A tryptophan on one of the target's helices marks this site, with hydrophobic side chains and acidic residues nearby. The target is a peptidase from Gammaproteobacteria, possibly a single domain of it, and the design is a 63-residue minibinder.

Target: MSSVTELTEKATRQWLQDVVIGLNLCPFARREFDAGRIHFAVTEETDLEALLMAFATELSRLDKTPEIETSLVIFANAVPDFHDYLDLLDMAQAWLEDQELEGIFQLASFHPLYQFADSAPDDEANYTNRSPFPVIHILREDSVERAVASHPDPAMIPERNIQLARERGLRFWKEMMAGIAVR

Starting binder: MSDEEDENGLSPADKRRLRELIRRRQEELKDPEFRAALWERFREREREERHDAFGGRSALRRR

Modelled complex:
């Protein structure tokens, strides 16, 4: 295991612990994280074809490996530009559809410069989707259905997250993310 | 051992399909109108769908 891969995975695990789980942005994440059912697939590649091969390989692994609840494909050395990341994400989605898996899996997106369509770049609400490295998250539709069914009010999760992000303020988020990046 | 890793990865046919998909999309993305339409579809999906296992794409959903 290279040191880049080790550091990238460590930062992403820290982000899951401190941000996603620690601020309860996803109430379903702690159980899966603690049980070791989240697979972290780091790629150090920089070439577009190699990036998508890494994604496609992990999609196949997840499809064949029921013990893995969900996978994060993490791009350690690529797509620092958010629009380039969106091009990559589009191709990943197109591959999912080509494989006729769109009813079985779905993709979620995380990026250091994530910006929601109707938000300014410095809107704190963007931080619900800002990760230390670009990530394509592969979720099982069945897992999402179970999570939603088990939650008393899943429709309120996004509203609660936006409120939390704005109450904490931009300084909090910049310091949090900077601390994760140096670890 | 290595053959099992290849079987857990992509078949040669899948690799060819993926390369062709990439090639086609890269050509299409040279057209600024195609690229703009693609990003608009992503934004529409972002507003319409919930992908919320680790937090809130739906956080920006408009009403």
């Amino acid at each position: 295991m290279s040191s880049v891969t080790e550091l990238t995975e460590k930062a992403t695990r820290q982000w899951l612990q401190d941000v996603v789980i620690g601020l309860n942005l996803c109430p379903f994440a702690r159980r899966e994280f603690d049980a070791g059912r989240i697979h972290f697939a780091v790629t150090e590649e920089t070439d577009l074809e190699a990036l998508l091969m890494a994604f496609a390989t992990e999609l196949s692994r997840l499809d064949k490996t029921p013990e893995i609840e969900t996978s994060l494909v993490i791009f350690a050395n690529a797509v620092p530009d958010f629009h380039d990341y969106l091009d990559l994400l589009d191709m990943a989605q197109a591959w999912l559809e080509d494989q006729e898996l769109e009813g079985i899996f779905q993709l979620a997106s995380f990026h250091p410069l994530y910006q929601f369509a109707d938000s300014a770049p410095d809107d704190e609400a963007n931080y619900t989707n800002r990760s230390p490295f670009p990530v394509i998250h592969i979720l099982r539709e069945d897992s999402v259905e179970r999570a939603v069914a088990s939650h008393p009010d899943p429709a309120m999760i996004p509203e609660r997250n936006i409120q939390l992000a704005r109450e904490r303020g931009l300084r909090f988020w910049k310091e949090m993310m900077a601390g994760i990046a140096v670890r | 051992m290595s053959d099992e890793e290849d079987e857990n990865g992509l078949s040669p046919a899948d690799k060819r399909r993926l390369r062709e998909l990439i090639r086609r999309r890269q050509e299409e993305l040279k057209d600024p109108e195609f690229r703009a339409a693609l990003w608009e579809r992503f934004r529409e999906r972002e507003r319409e769908e919930r992908h919320d296992a680790f937090g809130g794409r739906s956080a920006l959903r408009r009403r």

All structures here, and all verdicts on whether binding strengthens, weakens or holds, come from computation rather than measurement.

The binder's first helix lies against that tryptophan, the target's W95. Its second helix reaches the target's Y114–D118 loop, and its own F54 sits in a hydrophobic pocket. Each mutant is built on and compared with the incumbent, the best design so far. Replacements always name binder residues.

## Mutant 1

In R17N + G56N, the arginine being replaced rests on the target's W95 and forms a salt bridge with its D98, while the loop glycine has no steady partner. The mutant ranks level with the incumbent, which stays. N17 still meets the tryptophan, and N56 only grazes the target. The bridge appears dispensable, as does the one from binder R47 to target D118, which also disappears.

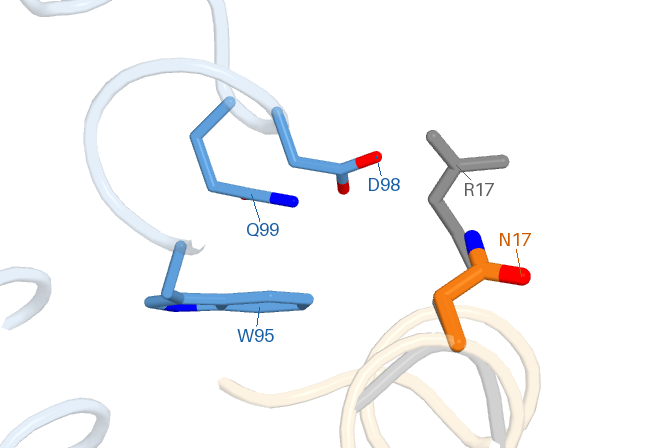
R17N beside the target's W95, D98 and Q99, with the old side chain gray, the new one orange and target residues blue. Here and below, any dashes link polar atoms that lie close in one sampled model; only those that persist from model to model count as bonds in the text.

## Mutant 2

L29I + L38P + R45Q replaces leucines lying against the target's D87 and D90, respectively, and an arginine that brushes its Q93 and E97. This mutant ranks lower. Binder I29 and Q45 have no steady contact, though P38 still meets target D90. Proline lacks the backbone NH a helix relies on, so it may strain the second helix, but the loss at position 29 could also contribute.

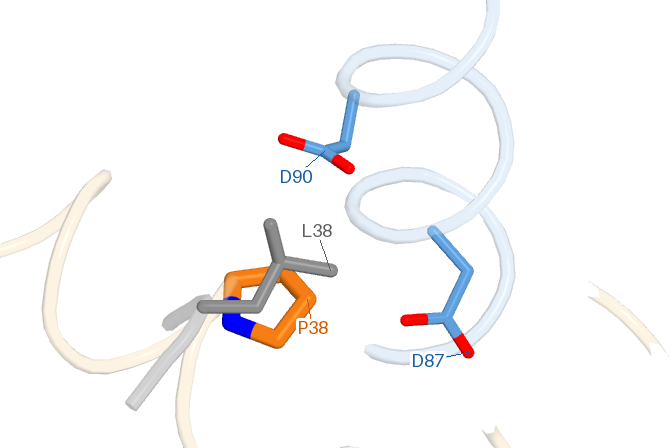
L38P with the target's D87 and D90.

## Mutant 3

R17I + L18I changes the arginine at the target's W95 and D98, and the leucine nestled among its L52, M53 and W95. The ranking is essentially unchanged, and the incumbent stays. Both isoleucines preserve the hydrophobic contacts, which probably explains the tolerance, and the salt bridge again seems optional.

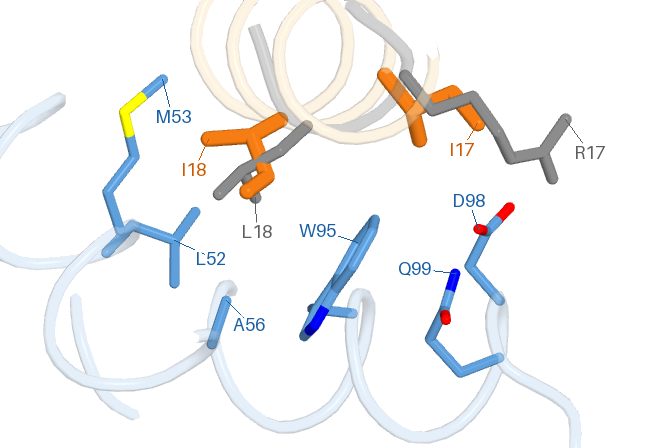
L18I and R17I with the target's L52, M53, W95 and D98.

## Mutant 4

R35K + D52V alters an arginine paired with the target's D87 and a loop aspartate that skims its I157 and P158. The mutant ties with the incumbent and is not kept. Lysine maintains the salt bridge, suggesting that either positive side chain serves, and the valine remains peripheral.

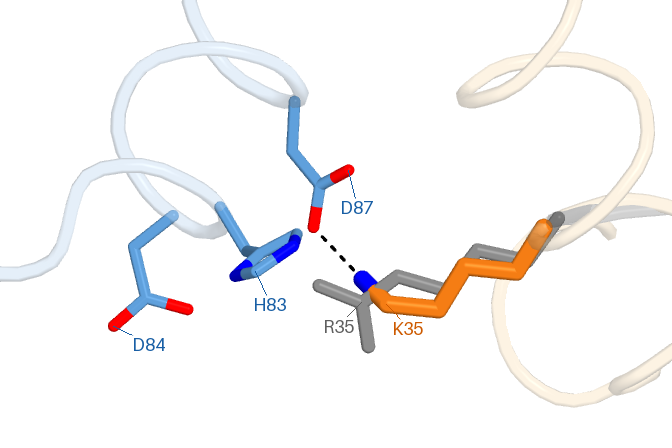
R35K near the target's H83, D84 and D87.

## Mutant 5

Next is E46D + D52R + L60V. The glutamate lies against the target's F116 and hydrogen-bonds to its Y114 and A117 backbone, whereas the aspartate hardly reaches the target and the leucine has no steady contact. The result ranks about the same, leaving the incumbent in place. The binder repositions, and its shorter D46 loses the tyrosine bond and sits near the like-charged target D118. These contacts do not explain why the ranking holds.

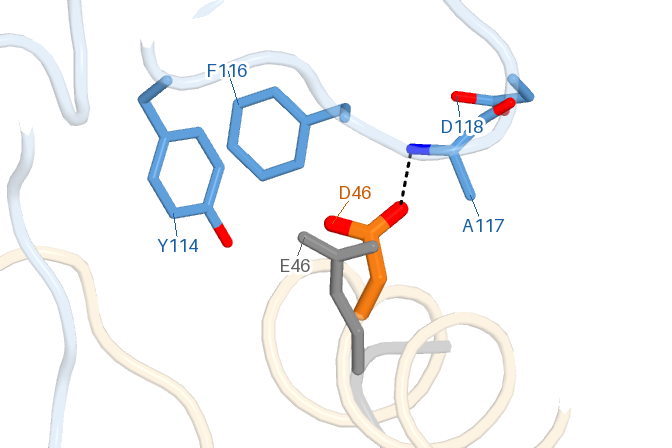
E46D with the target's Y114, F116, A117 and D118.

## Mutant 6

R17M + I22Q + R43M replaces the arginine at the target's W95 and D98, the isoleucine against its L48, E49 and L52, and the arginine on its A117. It ranks far lower, and no binding arrangement is predicted reliably. Position 17 has already accepted other side chains, so a polar amide among the target's leucines is a likelier cause, although R43M cannot be excluded.

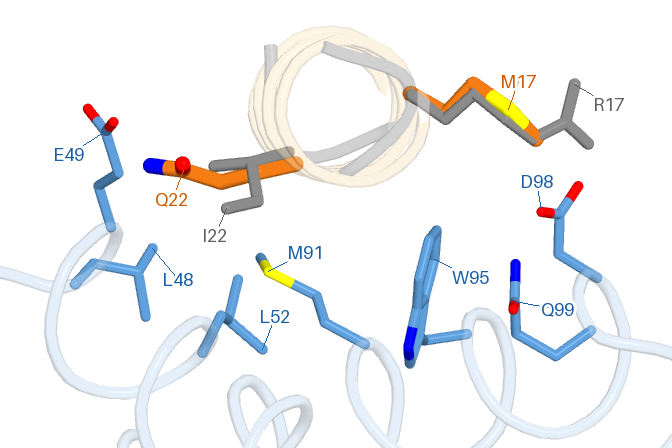
I22Q and R17M with the target's L48, E49, L52, W95 and D98.

## Mutant 7

R17V + L21R + L29V changes the same arginine at position 17, a leucine on the target's A94 and W95, and the leucine on its D87. The mutant ranks lower. Binder V17 keeps the tryptophan contact, but R21 gives it up and bridges to target D98, while V29 scarcely reaches target D87. The new charge pair probably cannot make up for the lost packing.

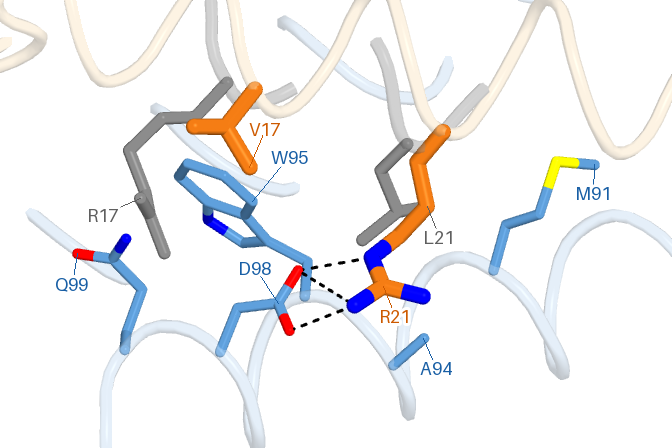
L21R and R17V with the target's A94, W95 and D98.

## Mutant 8

In D14E + L18R + R25E, the aspartate touches the target's W95, the leucine sits among its L52, M53 and W95, and the arginine pairs with its D90 while lying on its M91. The ranking falls far lower, with no trustworthy complex to inspect. Burying a charge at position 18 and presenting an acid to target D90 are both plausible causes.

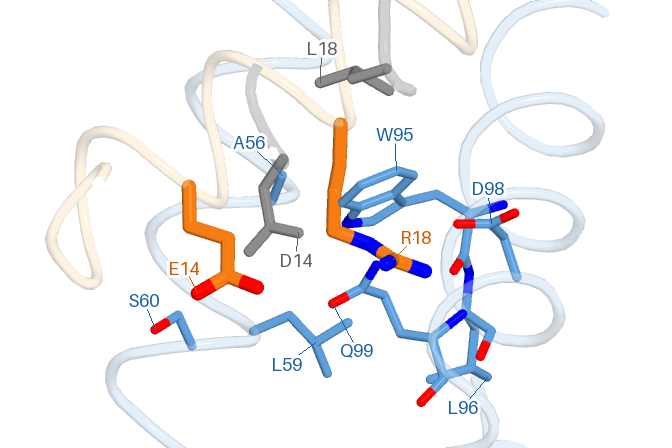
L18R and D14E, with the mutant overlaid on the earlier design's pose, near the target's A56, S60 and W95.

## Mutant 9

Q26E + R35A + R45M replaces a glutamine on the target's L48, the arginine bridging to its D87, and the arginine brushing its Q93 and E97. This combination ranks lower. The binder moves: its E26 keeps the leucine contact, A35 and M45 find no steady partner, and L29 leaves target D87. Losing both the bridge and the packing at that aspartate may be the cost.

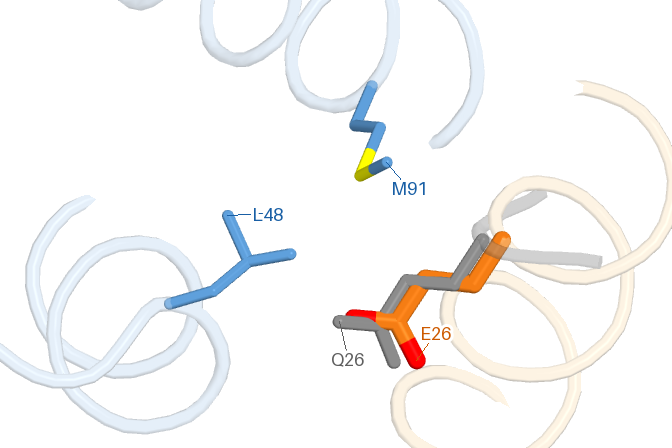
Q26E with the target's L48 and M91.

## Mutant 10

L18Q + R35I changes the leucine among the target's L52, M53 and W95, along with the arginine paired with its D87. It ranks far lower, and the binder cannot be placed with confidence. Together with L18I and L18R, this suggests that position 18 needs to stay hydrophobic, though removing the charge at position 35 may add to the damage.

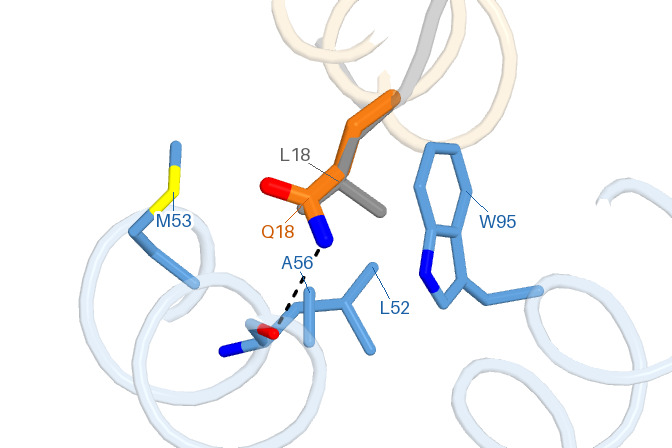
L18Q amid the target's L52, M53, A56 and W95.

## Mutant 11

I22V + L60V shortens the isoleucine against the target's L48, E49 and L52, and the loop leucine that lacks a steady partner. The mutant ranks higher and becomes the incumbent. Binder V22 retains the same neighbors, V60 meets target P154, and binder F42 and R47 gain contacts with target Y114 and A117. A smaller hydrophobic residue may seat the helix better. However, the replacements are not separated, and L60V brought no net gain in mutant 5.

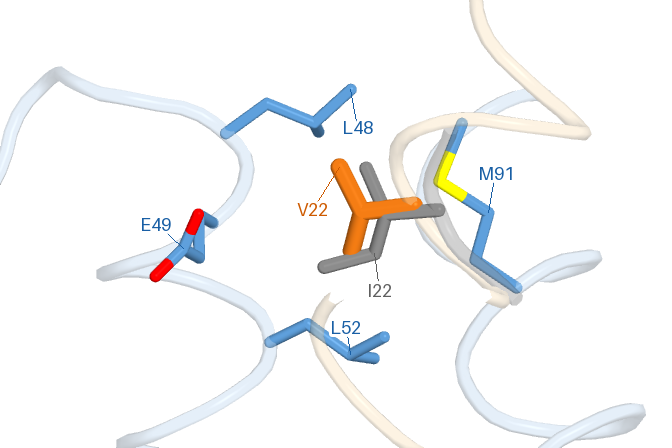
I22V with the target's L48, E49, L52 and M91.

## Mutant 12

E5I + V22I + A53G replaces a glutamate bridging to the target's K64, the newly installed valine, and an alanine that grazes its L25, C26 and P158. Against the new incumbent, it ranks lower. Binder I5 cannot form the bridge, I22 touches the same residues as valine did, and G53 makes a backbone hydrogen bond with target T128. The lost charge pair, added bulk or a more flexible loop could each be responsible.

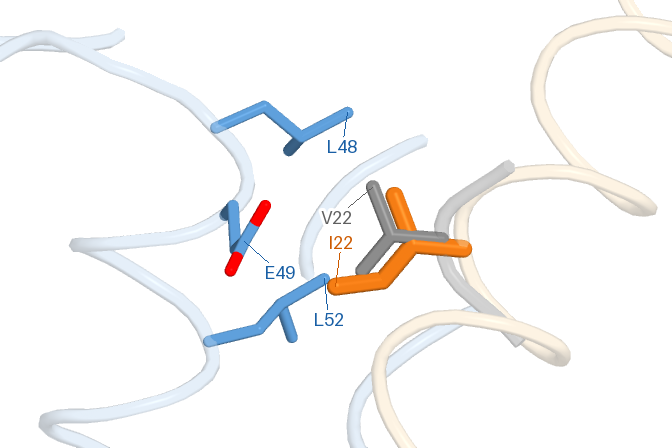
V22I with the target's L48, E49 and L52.

## Mutant 13

D14L + G56H changes the aspartate on the target's W95 and the glycine now skimming its F110 and N129. The two designs rank alike, so the incumbent remains. Binder L14 keeps the tryptophan contact and H56 reaches target I157, while binder V22 loses target E49. Both replaced positions seem to be tolerant edges of the interface.

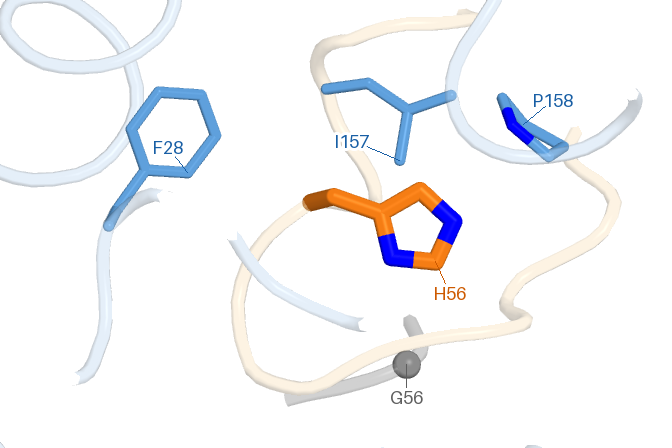
G56H, with the old binder overlaid on the new pose, near the target's F28, I157 and P158.

## Mutant 14

L29F + S58T + A59P replaces the leucine on the target's D87 and two loop residues that only brush the region around its V144. This mutant ranks higher and takes over as incumbent. Binder F29 spans target D87 and M91, P59 lies against target V144 and E145, and T58 stays marginal. Binder R57 also gains a backbone hydrogen bond with target Q106. The aromatic ring may fill space that isoleucine and valine could not, and proline may steady the loop, but neither is tested alone.

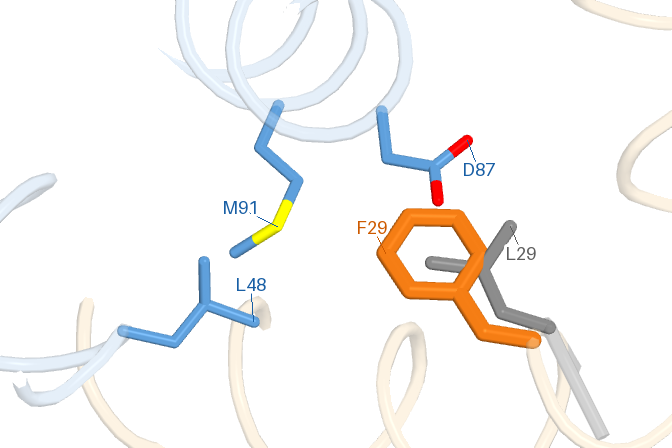
L29F with the target's L48, D87 and M91.

## Mutant 15

L21I + R25M changes the leucine now against the target's L52, A94 and W95, and the arginine that bridges to its D90 and lies on its M91. The mutant ranks far lower. The binder settles differently: its I21 trades target L52 for D98, its M25 touches target D90, M91 and A94 without a salt bridge, and its R17 leaves the tryptophan. The missing charge, or isoleucine's branching near the backbone, may unseat the helix.

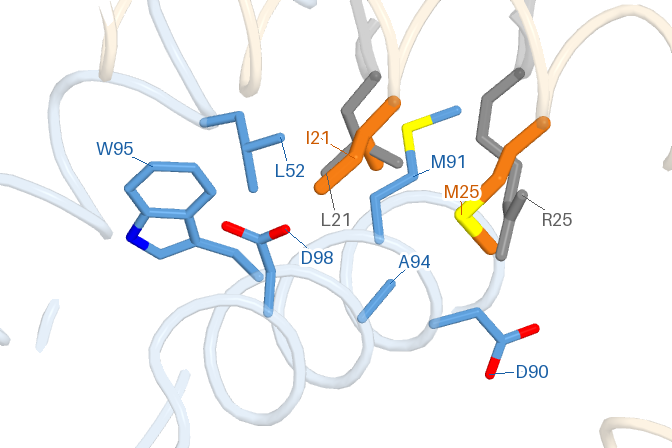
L21I and R25M with the target's L52, D90, M91, A94 and W95.

## What the target wants

Mutant 14 is the best design overall, carrying I22V + L29F + S58T + A59P + L60V. It ranks higher than the start, and its interface is predicted with confidence.

Final binder: MSDEEDENGLSPADKRRLRELVRRRQEEFKDPEFRAALWERFREREREERHDAFGGRTPVRRR

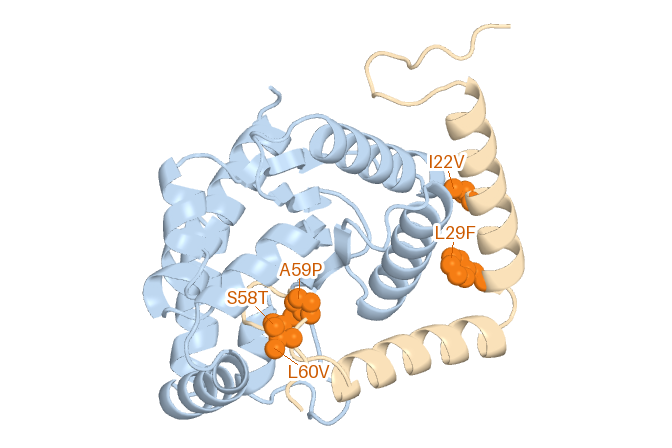
The final complex, with the target pale blue, the binder pale orange and side chains that differ from the start as orange spheres.

The predictions favor a hydrophobic face against the target's L52, M53, M91 and W95: leucine or isoleucine at binder position 18, leucine at 21, valine at 22 and phenylalanine at 29. Alongside it, they favor positive charge toward the target's D90 and D87, from arginine at binder position 25 and arginine or lysine at 35. Proline at 59 and valine at 60 accompany the gains. Because replacements always came in groups, each preference is an inference.

The binder's W39 and F42 cover the target's L86, and its F54 fills the pocket lined by target L16, V20, I38, L72, F110 and H137. None of these was varied, so only their modelled contacts argue for keeping them. Binder positions 14, 17, 52 and 56 appear more forgiving.

The predictions argue against polar or charged side chains at binder positions 18, 21 and 22, loss of positive charge at 25 or 35, isoleucine or valine at 29, and proline at 38 in the second helix.